The target is a YolD-like family protein from Schinkia azotoformans: MIKDRGTKKWVAMMLPEHVGMVKQSWKDAEKLPKPILDEQALEEIERSILEANETKSELIITYWENGAFKNIIGHVHSIITHQKAIRIEDKFEMRHTVKFSDIIDIRLN

The starting binder is a 113-residue nanobody (VHH), numbered sequentially along its chain: QVQLVESGGGLVQPGRSLRLSCAASGYTGSFLQMAWYRQAPGKQRELVASIFSGGNTYYADSVKGRFTISRDNGKNTVYLQMNSLKPEDTAVYYCNVGINGYWGQGTQVTVSS

Computed backbone of the complex, before any changes:
């Protein structure tokens, strides 16, 4: 059973209204702070990754990127030690790289 | 609280071997990854080798074929077998475990005639 703890309270999601011409303004005006997870939350994240890799289970990963929270759903593809990152392969066989320090929450699907 | 105990460093002549160990205690699960880093005087710390919980490994180009990383999952212990040591391998070697990145205090390896 995955415990949902260490997650910061809701933050507003901002949709870009104009691509390209207003990107700089969007990035500056509505950036959300990166949450700080305690040691217990980080250990739970590690345990979830280990379980998903052993059981070949799908993960739902919530992470912080450039002032926003994003989700990836997929399987563990590989660990990139020198980048301190995990590579996730989604159902479309697209690969996503997420730094461990940017992960906010993980759940098995 | 996680504690790391490193051992196996020392002074050896070129061409000889050393085996480093790092045992983690205070943690009941397994670590996703365990790794060895090294730092020579005046240089940045660099990754030497790592091993993923499923057994996959990574080696820096400078040590491929000479160093072997392994782990004992039952003891949360990681090893570095260092063969054919060269003066360029002289450094403090540190173990690093888990996604939280726990560090050991380091063990000195000196390869000198």
């Amino acid at each position: 059973m995955i415990k949902d703890r260490g997650t910061k309270k809701w933050v507003a999601m901002m949709l870009p209204e104009h691509v390209g011409m207003v990107k700089q303004s969007w990035k500056d005006a509505e950036k959300l702070p990166k949450p700080i997870l305690d040691e217990q939350a980080l250990e739970e994240i590690e345990r979830s990754i280990l379980e998903a890799n052993e059981t070949k289970s799908e993960l739902i990963i919530t992470y912080w990127e450039n002032g926003a929270f994003k989700n990836i759903i997929g399987h563990v593809h590989s660990i990139i030690t020198h980048q301190k990152a995990i590579r996730i392969e989604d159902k479309f066989e697209m690969r996503h790289t997420v730094k461990f320090s940017d992960i906010i929450d993980i759940r098995l699907n | 609280q996680v504690q790391l105990v490193e051992s196996g460093g020392g002074l050896v002549q070129p061409g000889r071997s050393l085996r480093l160990s790092c045992a983690a205690s205070g943690y009941t699960g397994s670590f996703l990854q365990m790794a060895w880093y090294r730092q020579a005087p005046g240089k940045q710390r660099e990754l030497v080798a790592s091993i993923f919980s499923g057994g996959n490994t990574y080696y820096a180009d400078s040590v491929k074929g000479r160093f072997t990383i392994s782990r004992d999952n039952g003891k949360n212990t990681v090893y570095l077998q260092m063969n054919s040591l060269k003066p360029e391998d002289t450094a403090v070697y540190y173990c690093n475990v888990g996604i939280n990145g726990y560090w050991g205090q380091g063990t000195q390896v000196t390869v000198s005639s």

The site combines helical target residues E39, L42, E43, I45, E46, I49, L50, T81, H82 and F100 with strand residues I79 and K84. All structures and binding outcomes here are computed, with nothing measured. The starting binder has no reliable pose on the target, and each candidate is built on the best design so far, called the working design.

Variant F31R gives a loss in predicted affinity. This puts a positive charge in place of an aromatic ring in CDR1. Neither version docks convincingly, so no contact explains the loss.

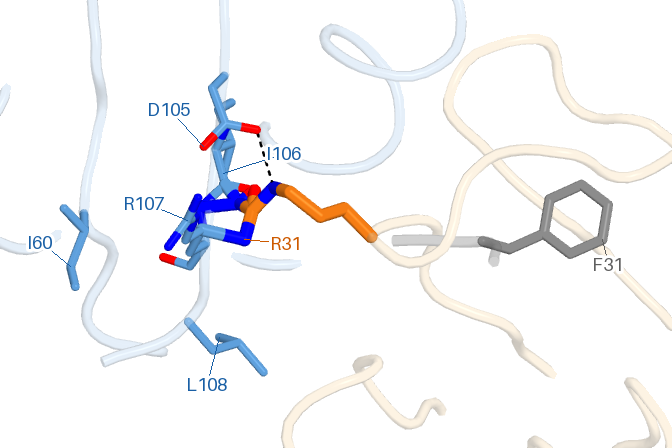
F31R, with the old binder overlaid on the new pose near target I60, D105, I106, R107 and L108; in close-ups the old side chain is gray, the new one orange and the target's residues blue. Each close-up shows one of several predicted models, with close polar atoms joined by dashes; the text counts only contacts that most of the models share.

The L32P variant is dropped, as it is predicted to bind worse. Proline removes a backbone NH and restricts CDR1, which may matter, but the pose is uncertain both before and after.

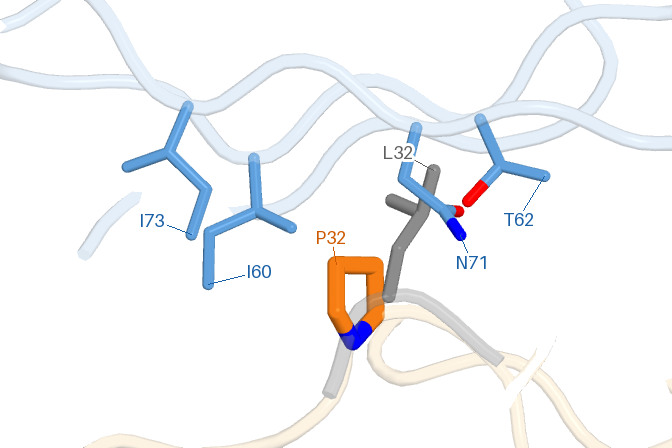
L32P, with the old binder overlaid on the new pose near target I60, T62, N71 and I73.

S30F is probably looser than the working design, going by the prediction. A large hydrophobic ring at this CDR1 position still leaves the binder without a dependable pose, and the cause of the decline is unclear.

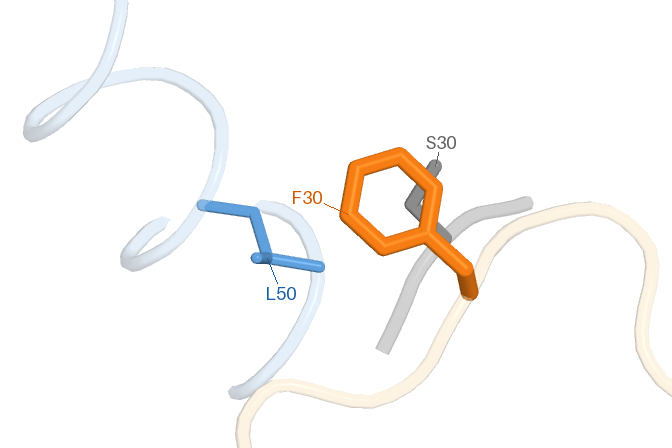
S30F beside target L50.

The modeled complex suggests that Q33F tightens binding. A credible pose now appears, with the new CDR1 phenylalanine resting against target T81 and F100. The ring plausibly covers this largely nonpolar patch better than glutamine's amide can. Q33F enters the working design.

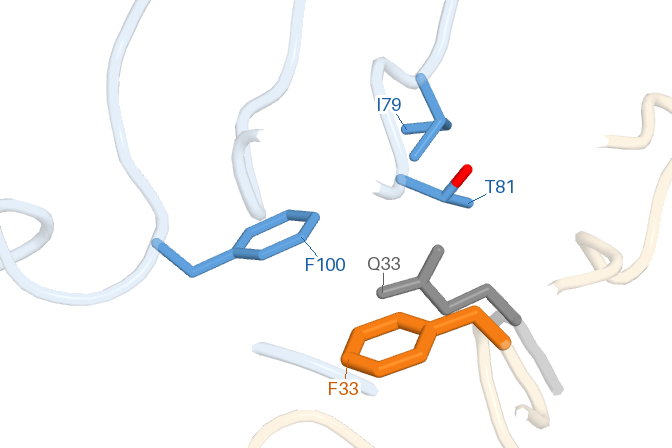
Q33F with target I79, T81 and F100.

Predicted affinity following Y102L turns out far lower. The CDR3 tyrosine hydrogen bonds to target E39 and E43 and lies against E39. Leucine cannot make those bonds, which may be why the pose becomes unreliable. Y102 stays.

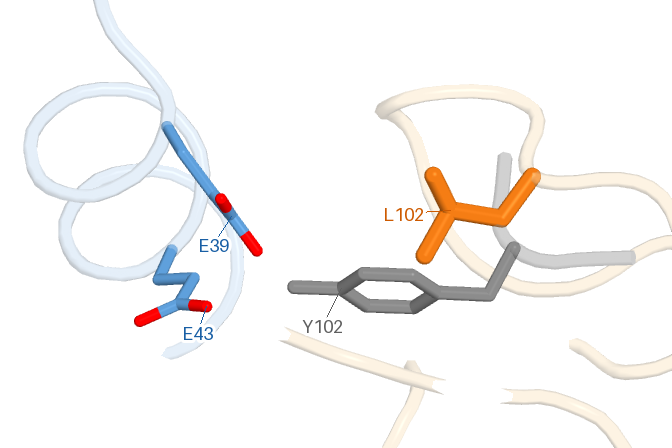
Y102L with target E39 and E43.

Variant L32Q brings a large loss in predicted affinity. In the docked working design, this CDR1 leucine nestles among target E46, I49, L50, I79 and F100, while its backbone hydrogen bonds to E46. With glutamine, no convincing pose remains. Burying an amide among mostly hydrophobic neighbors is likely costly, and the earlier proline result also fits a preference for leucine.

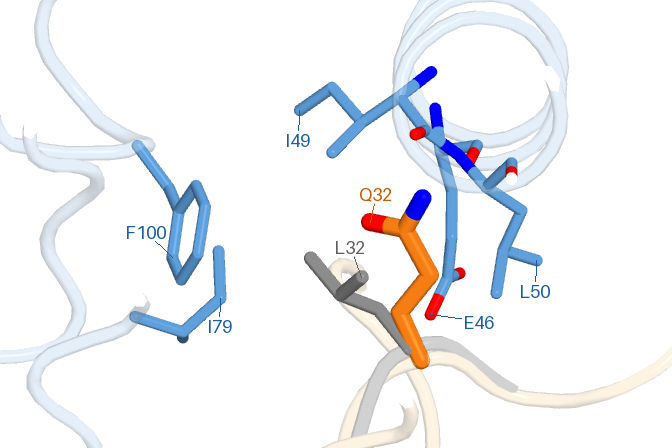
L32Q overlaid on the earlier pose, with target E46, I49, L50, I79 and F100.

The Y58Q/G98N variant is dropped, with much weaker binding expected. Beforehand, Y58 in CDR2 leans on target H82, and G98 in CDR3 only grazes target E46. The variant has no trustworthy pose. Losing the ring or crowding the glycine position could each be responsible, and the pair does not separate them.

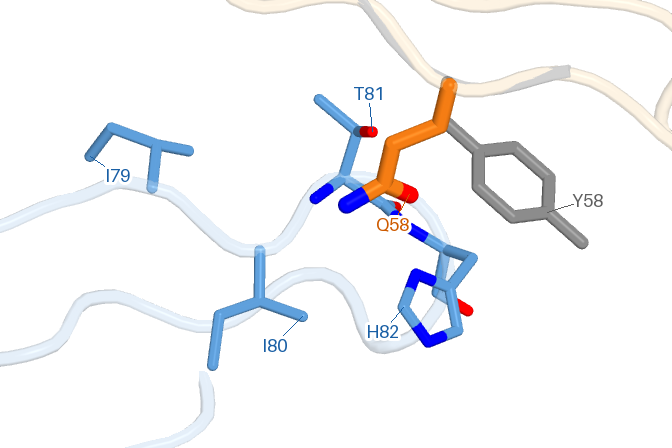
The Y58Q substitution overlaid on the earlier pose, with target I79, I80, T81 and H82.

N100R is probably tighter than the working design, according to the model. The CDR3 asparagine touches target E39 and L42 and hydrogen bonds to the E39 backbone. Arginine gives up that bond, but lies along L42 and E43 and forms salt bridges with E43 and E46. A long, positive side chain seems well matched to this acidic helix face, and N100R is carried forward.

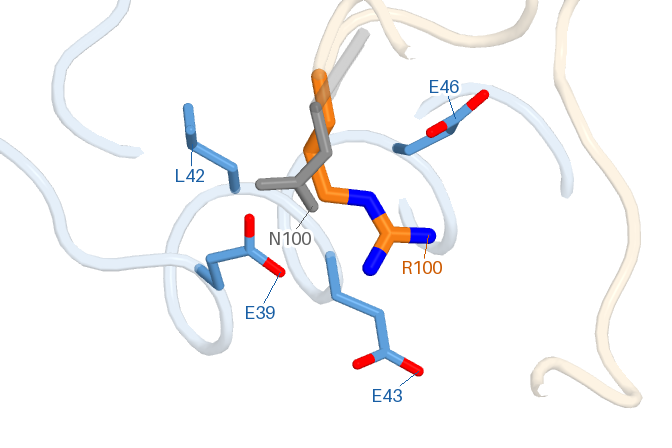
N100R with target E39, L42, E43 and E46.

The modeled complex suggests that F31L loosens binding. Either residue makes only glancing contact with target E46 and L50. Elsewhere, binder F33 gains target K84, while binder L32 loses target I79 and binder I99 loses target I45. Since arginine also fares worse here, F31 may help indirectly by shaping CDR1. It stays.

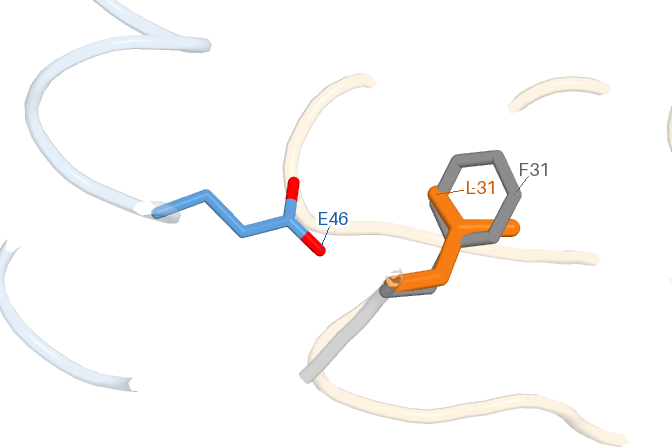
F31L beside target E46.

Predicted affinity following S50K/I99D turns out far lower. S50 in CDR2 touches and hydrogen bonds to target T81. I99 in CDR3 sits against target I45, E46 and F100, with a backbone hydrogen bond to E46. The variant no longer docks reliably. Lysine may be too long for the serine's place, and aspartate brings negative charge to a hydrophobic patch beside a glutamate, but neither can be blamed alone.

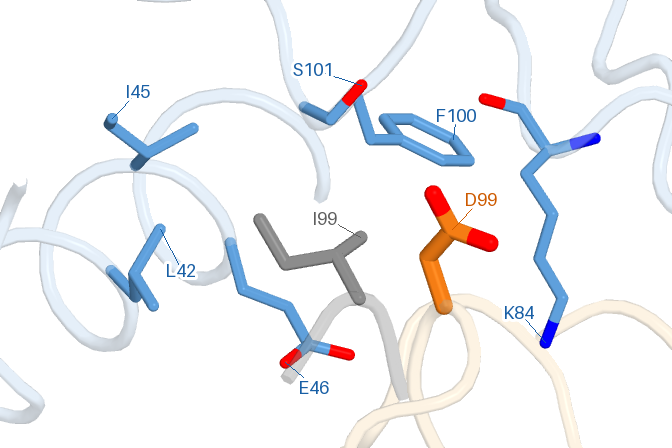
The I99D substitution overlaid on the earlier pose, with target L42, I45, E46, K84, F100 and S101.

Variant I99F produces a large loss in predicted affinity. The side chain is still hydrophobic, yet the pose becomes uncertain. The space by target I45, E46 and F100 apparently selects for shape as well, accepting branched isoleucine more readily than a broad ring. I99 stays.

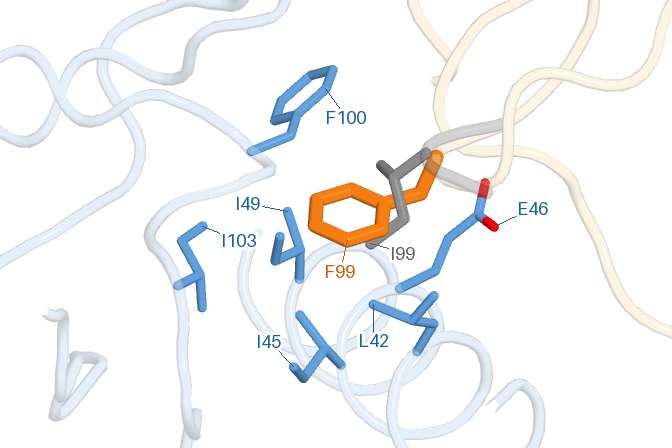
I99F with target L42, I45, E46, I49, F100 and I103.

The F52L variant is a keeper, predicted to bind far better. The CDR2 phenylalanine touches target N53 and I79, whereas leucine touches only I79. A smaller side chain might let the binder seat more comfortably, but the contacts do not account for so large a gain. The working design now carries Q33F/F52L/N100R.

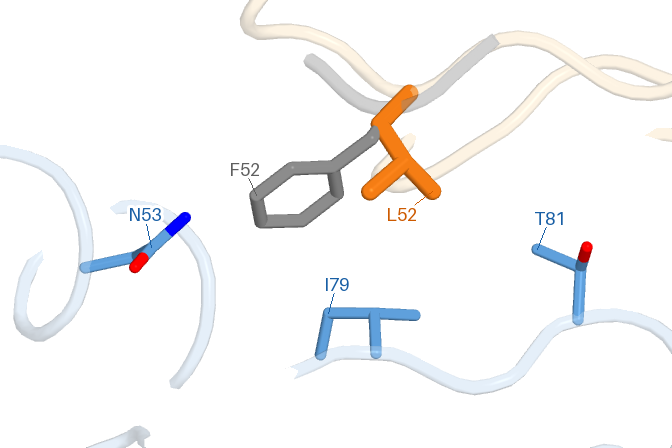
F52L with target N53, I79 and T81.

T28S is probably indistinguishable from the working design in predicted binding. Neither residue at this CDR1 position keeps a consistent contact with the target, so removing a methyl group likely changes little. T28 is retained.

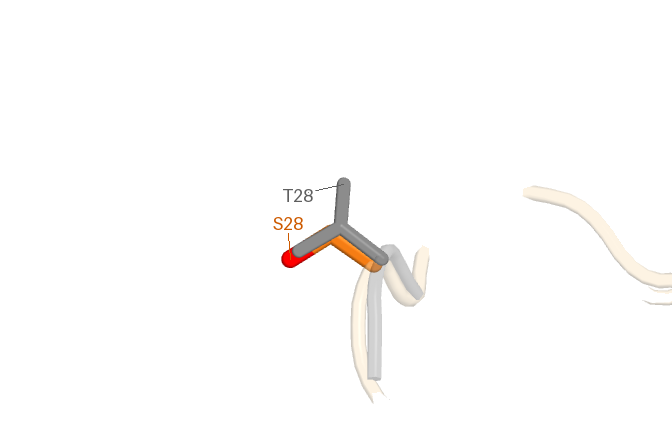
T28S, with no target residue close enough to draw.

The modeled complex suggests that Y58R loosens binding greatly. Arginine still reaches target H82, but the pose shifts. Framework L47 comes away from H82, and binder R100 loses both its packing and its salt bridge with target E43. Tyrosine may therefore help set the binder's orientation, which would also fit the Y58Q/G98N result. Y58 stays.

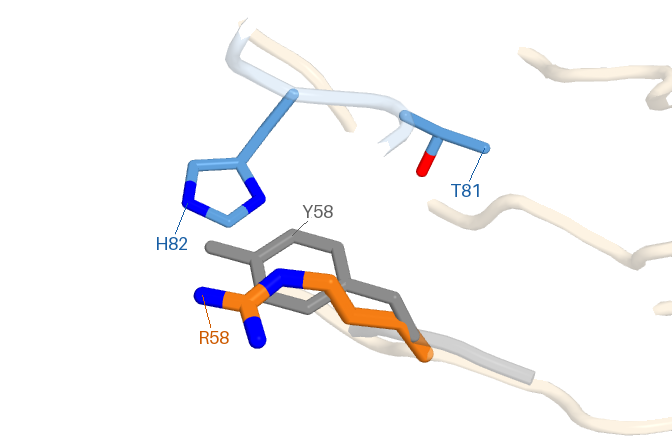
Y58R with target T81 and H82.

Predicted affinity following G98M turns out far lower. Methionine, like glycine, only brushes target E46, so the contacts leave the loss unexplained. A long, flexible side chain may disturb CDR3 while adding no useful packing. The substitution is discarded.

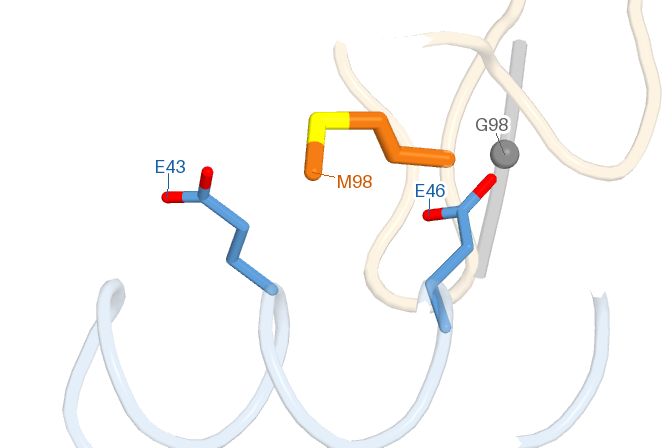
G98M with target E43 and E46.

Variant N96Y/G98P gives a gain in predicted affinity. Both positions are in CDR3. Y96 lies against target K84, which asparagine only grazes, and P98 meets target F100, which glycine does not. Binder F33 gains target I79, binder I99 gains L42, and binder R100 gains E39. In exchange, I99 loses I45 and its backbone bond to E46, and Y102 stops packing against E39. Compact, rigid proline may suit the loop in a way that methionine and asparagine do not, but the gain belongs to the pair, and both are kept.

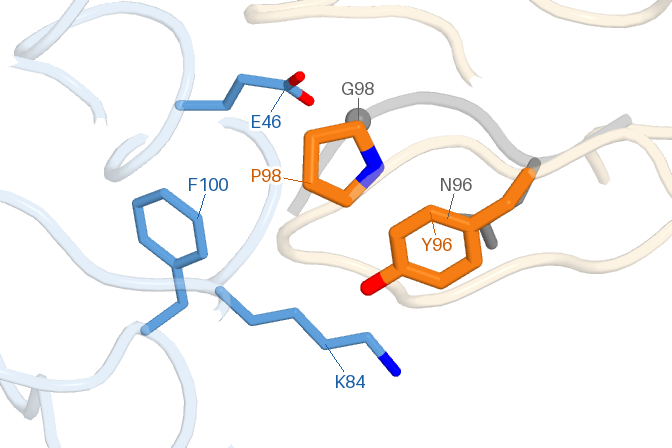
N96Y/G98P with target E46, K84 and F100.

The best design overall is Q33F/F52L/N96Y/G98P/N100R, which has a confidently modeled interface and is predicted to bind far better than the start: QVQLVESGGGLVQPGRSLRLSCAASGYTGSFLFMAWYRQAPGKQRELVASILSGGNTYYADSVKGRFTISRDNGKNTVYLQMNSLKPEDTAVYYCYVPIRGYWGQGTQVTVSS

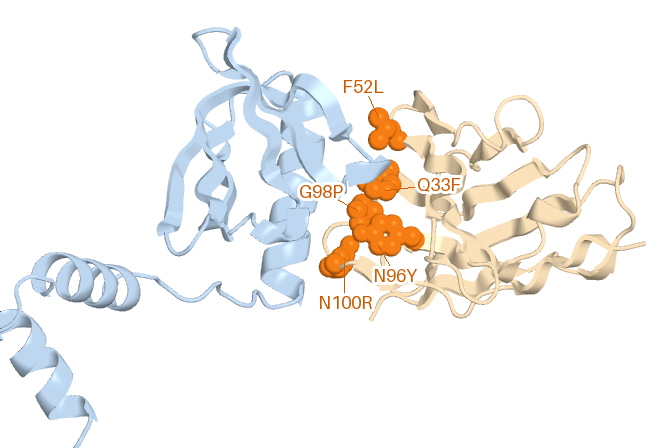
The whole final complex, with the target pale blue, the binder pale orange and side chains that differ from the start as orange spheres.

The predictions favor a closely fitted hydrophobic center over target L42, I49, L50, I79 and F100. On the binder, that means leucine at 32, phenylalanine at 33, isoleucine at 99, and leucine in preference to phenylalanine at 52. Tyrosine at 96 and proline at 98, supported only as a pair, extend the packing onto target K84 and F100.

The target's acidic helix face favors positive charge and hydrogen bond donors. In the final model, binder R100 forms salt bridges with E39 and E46, Y102 hydrogen bonds to E39, and the L32 backbone bonds to E46, while Y27 rests on E43. On the other side of the site, binder Y58 and L47 flank target H82, and the small, polar S50 hydrogen bonds to target T81.

The predictions argue against glutamine or proline at binder position 32, a bulky ring at 99, methionine at 98, and replacing F31, Y58 or Y102. Charged residues at 50 and 99 are disfavored together, though untested singly. Added bulk or charge appears useful only where the target offers a matching surface or partner.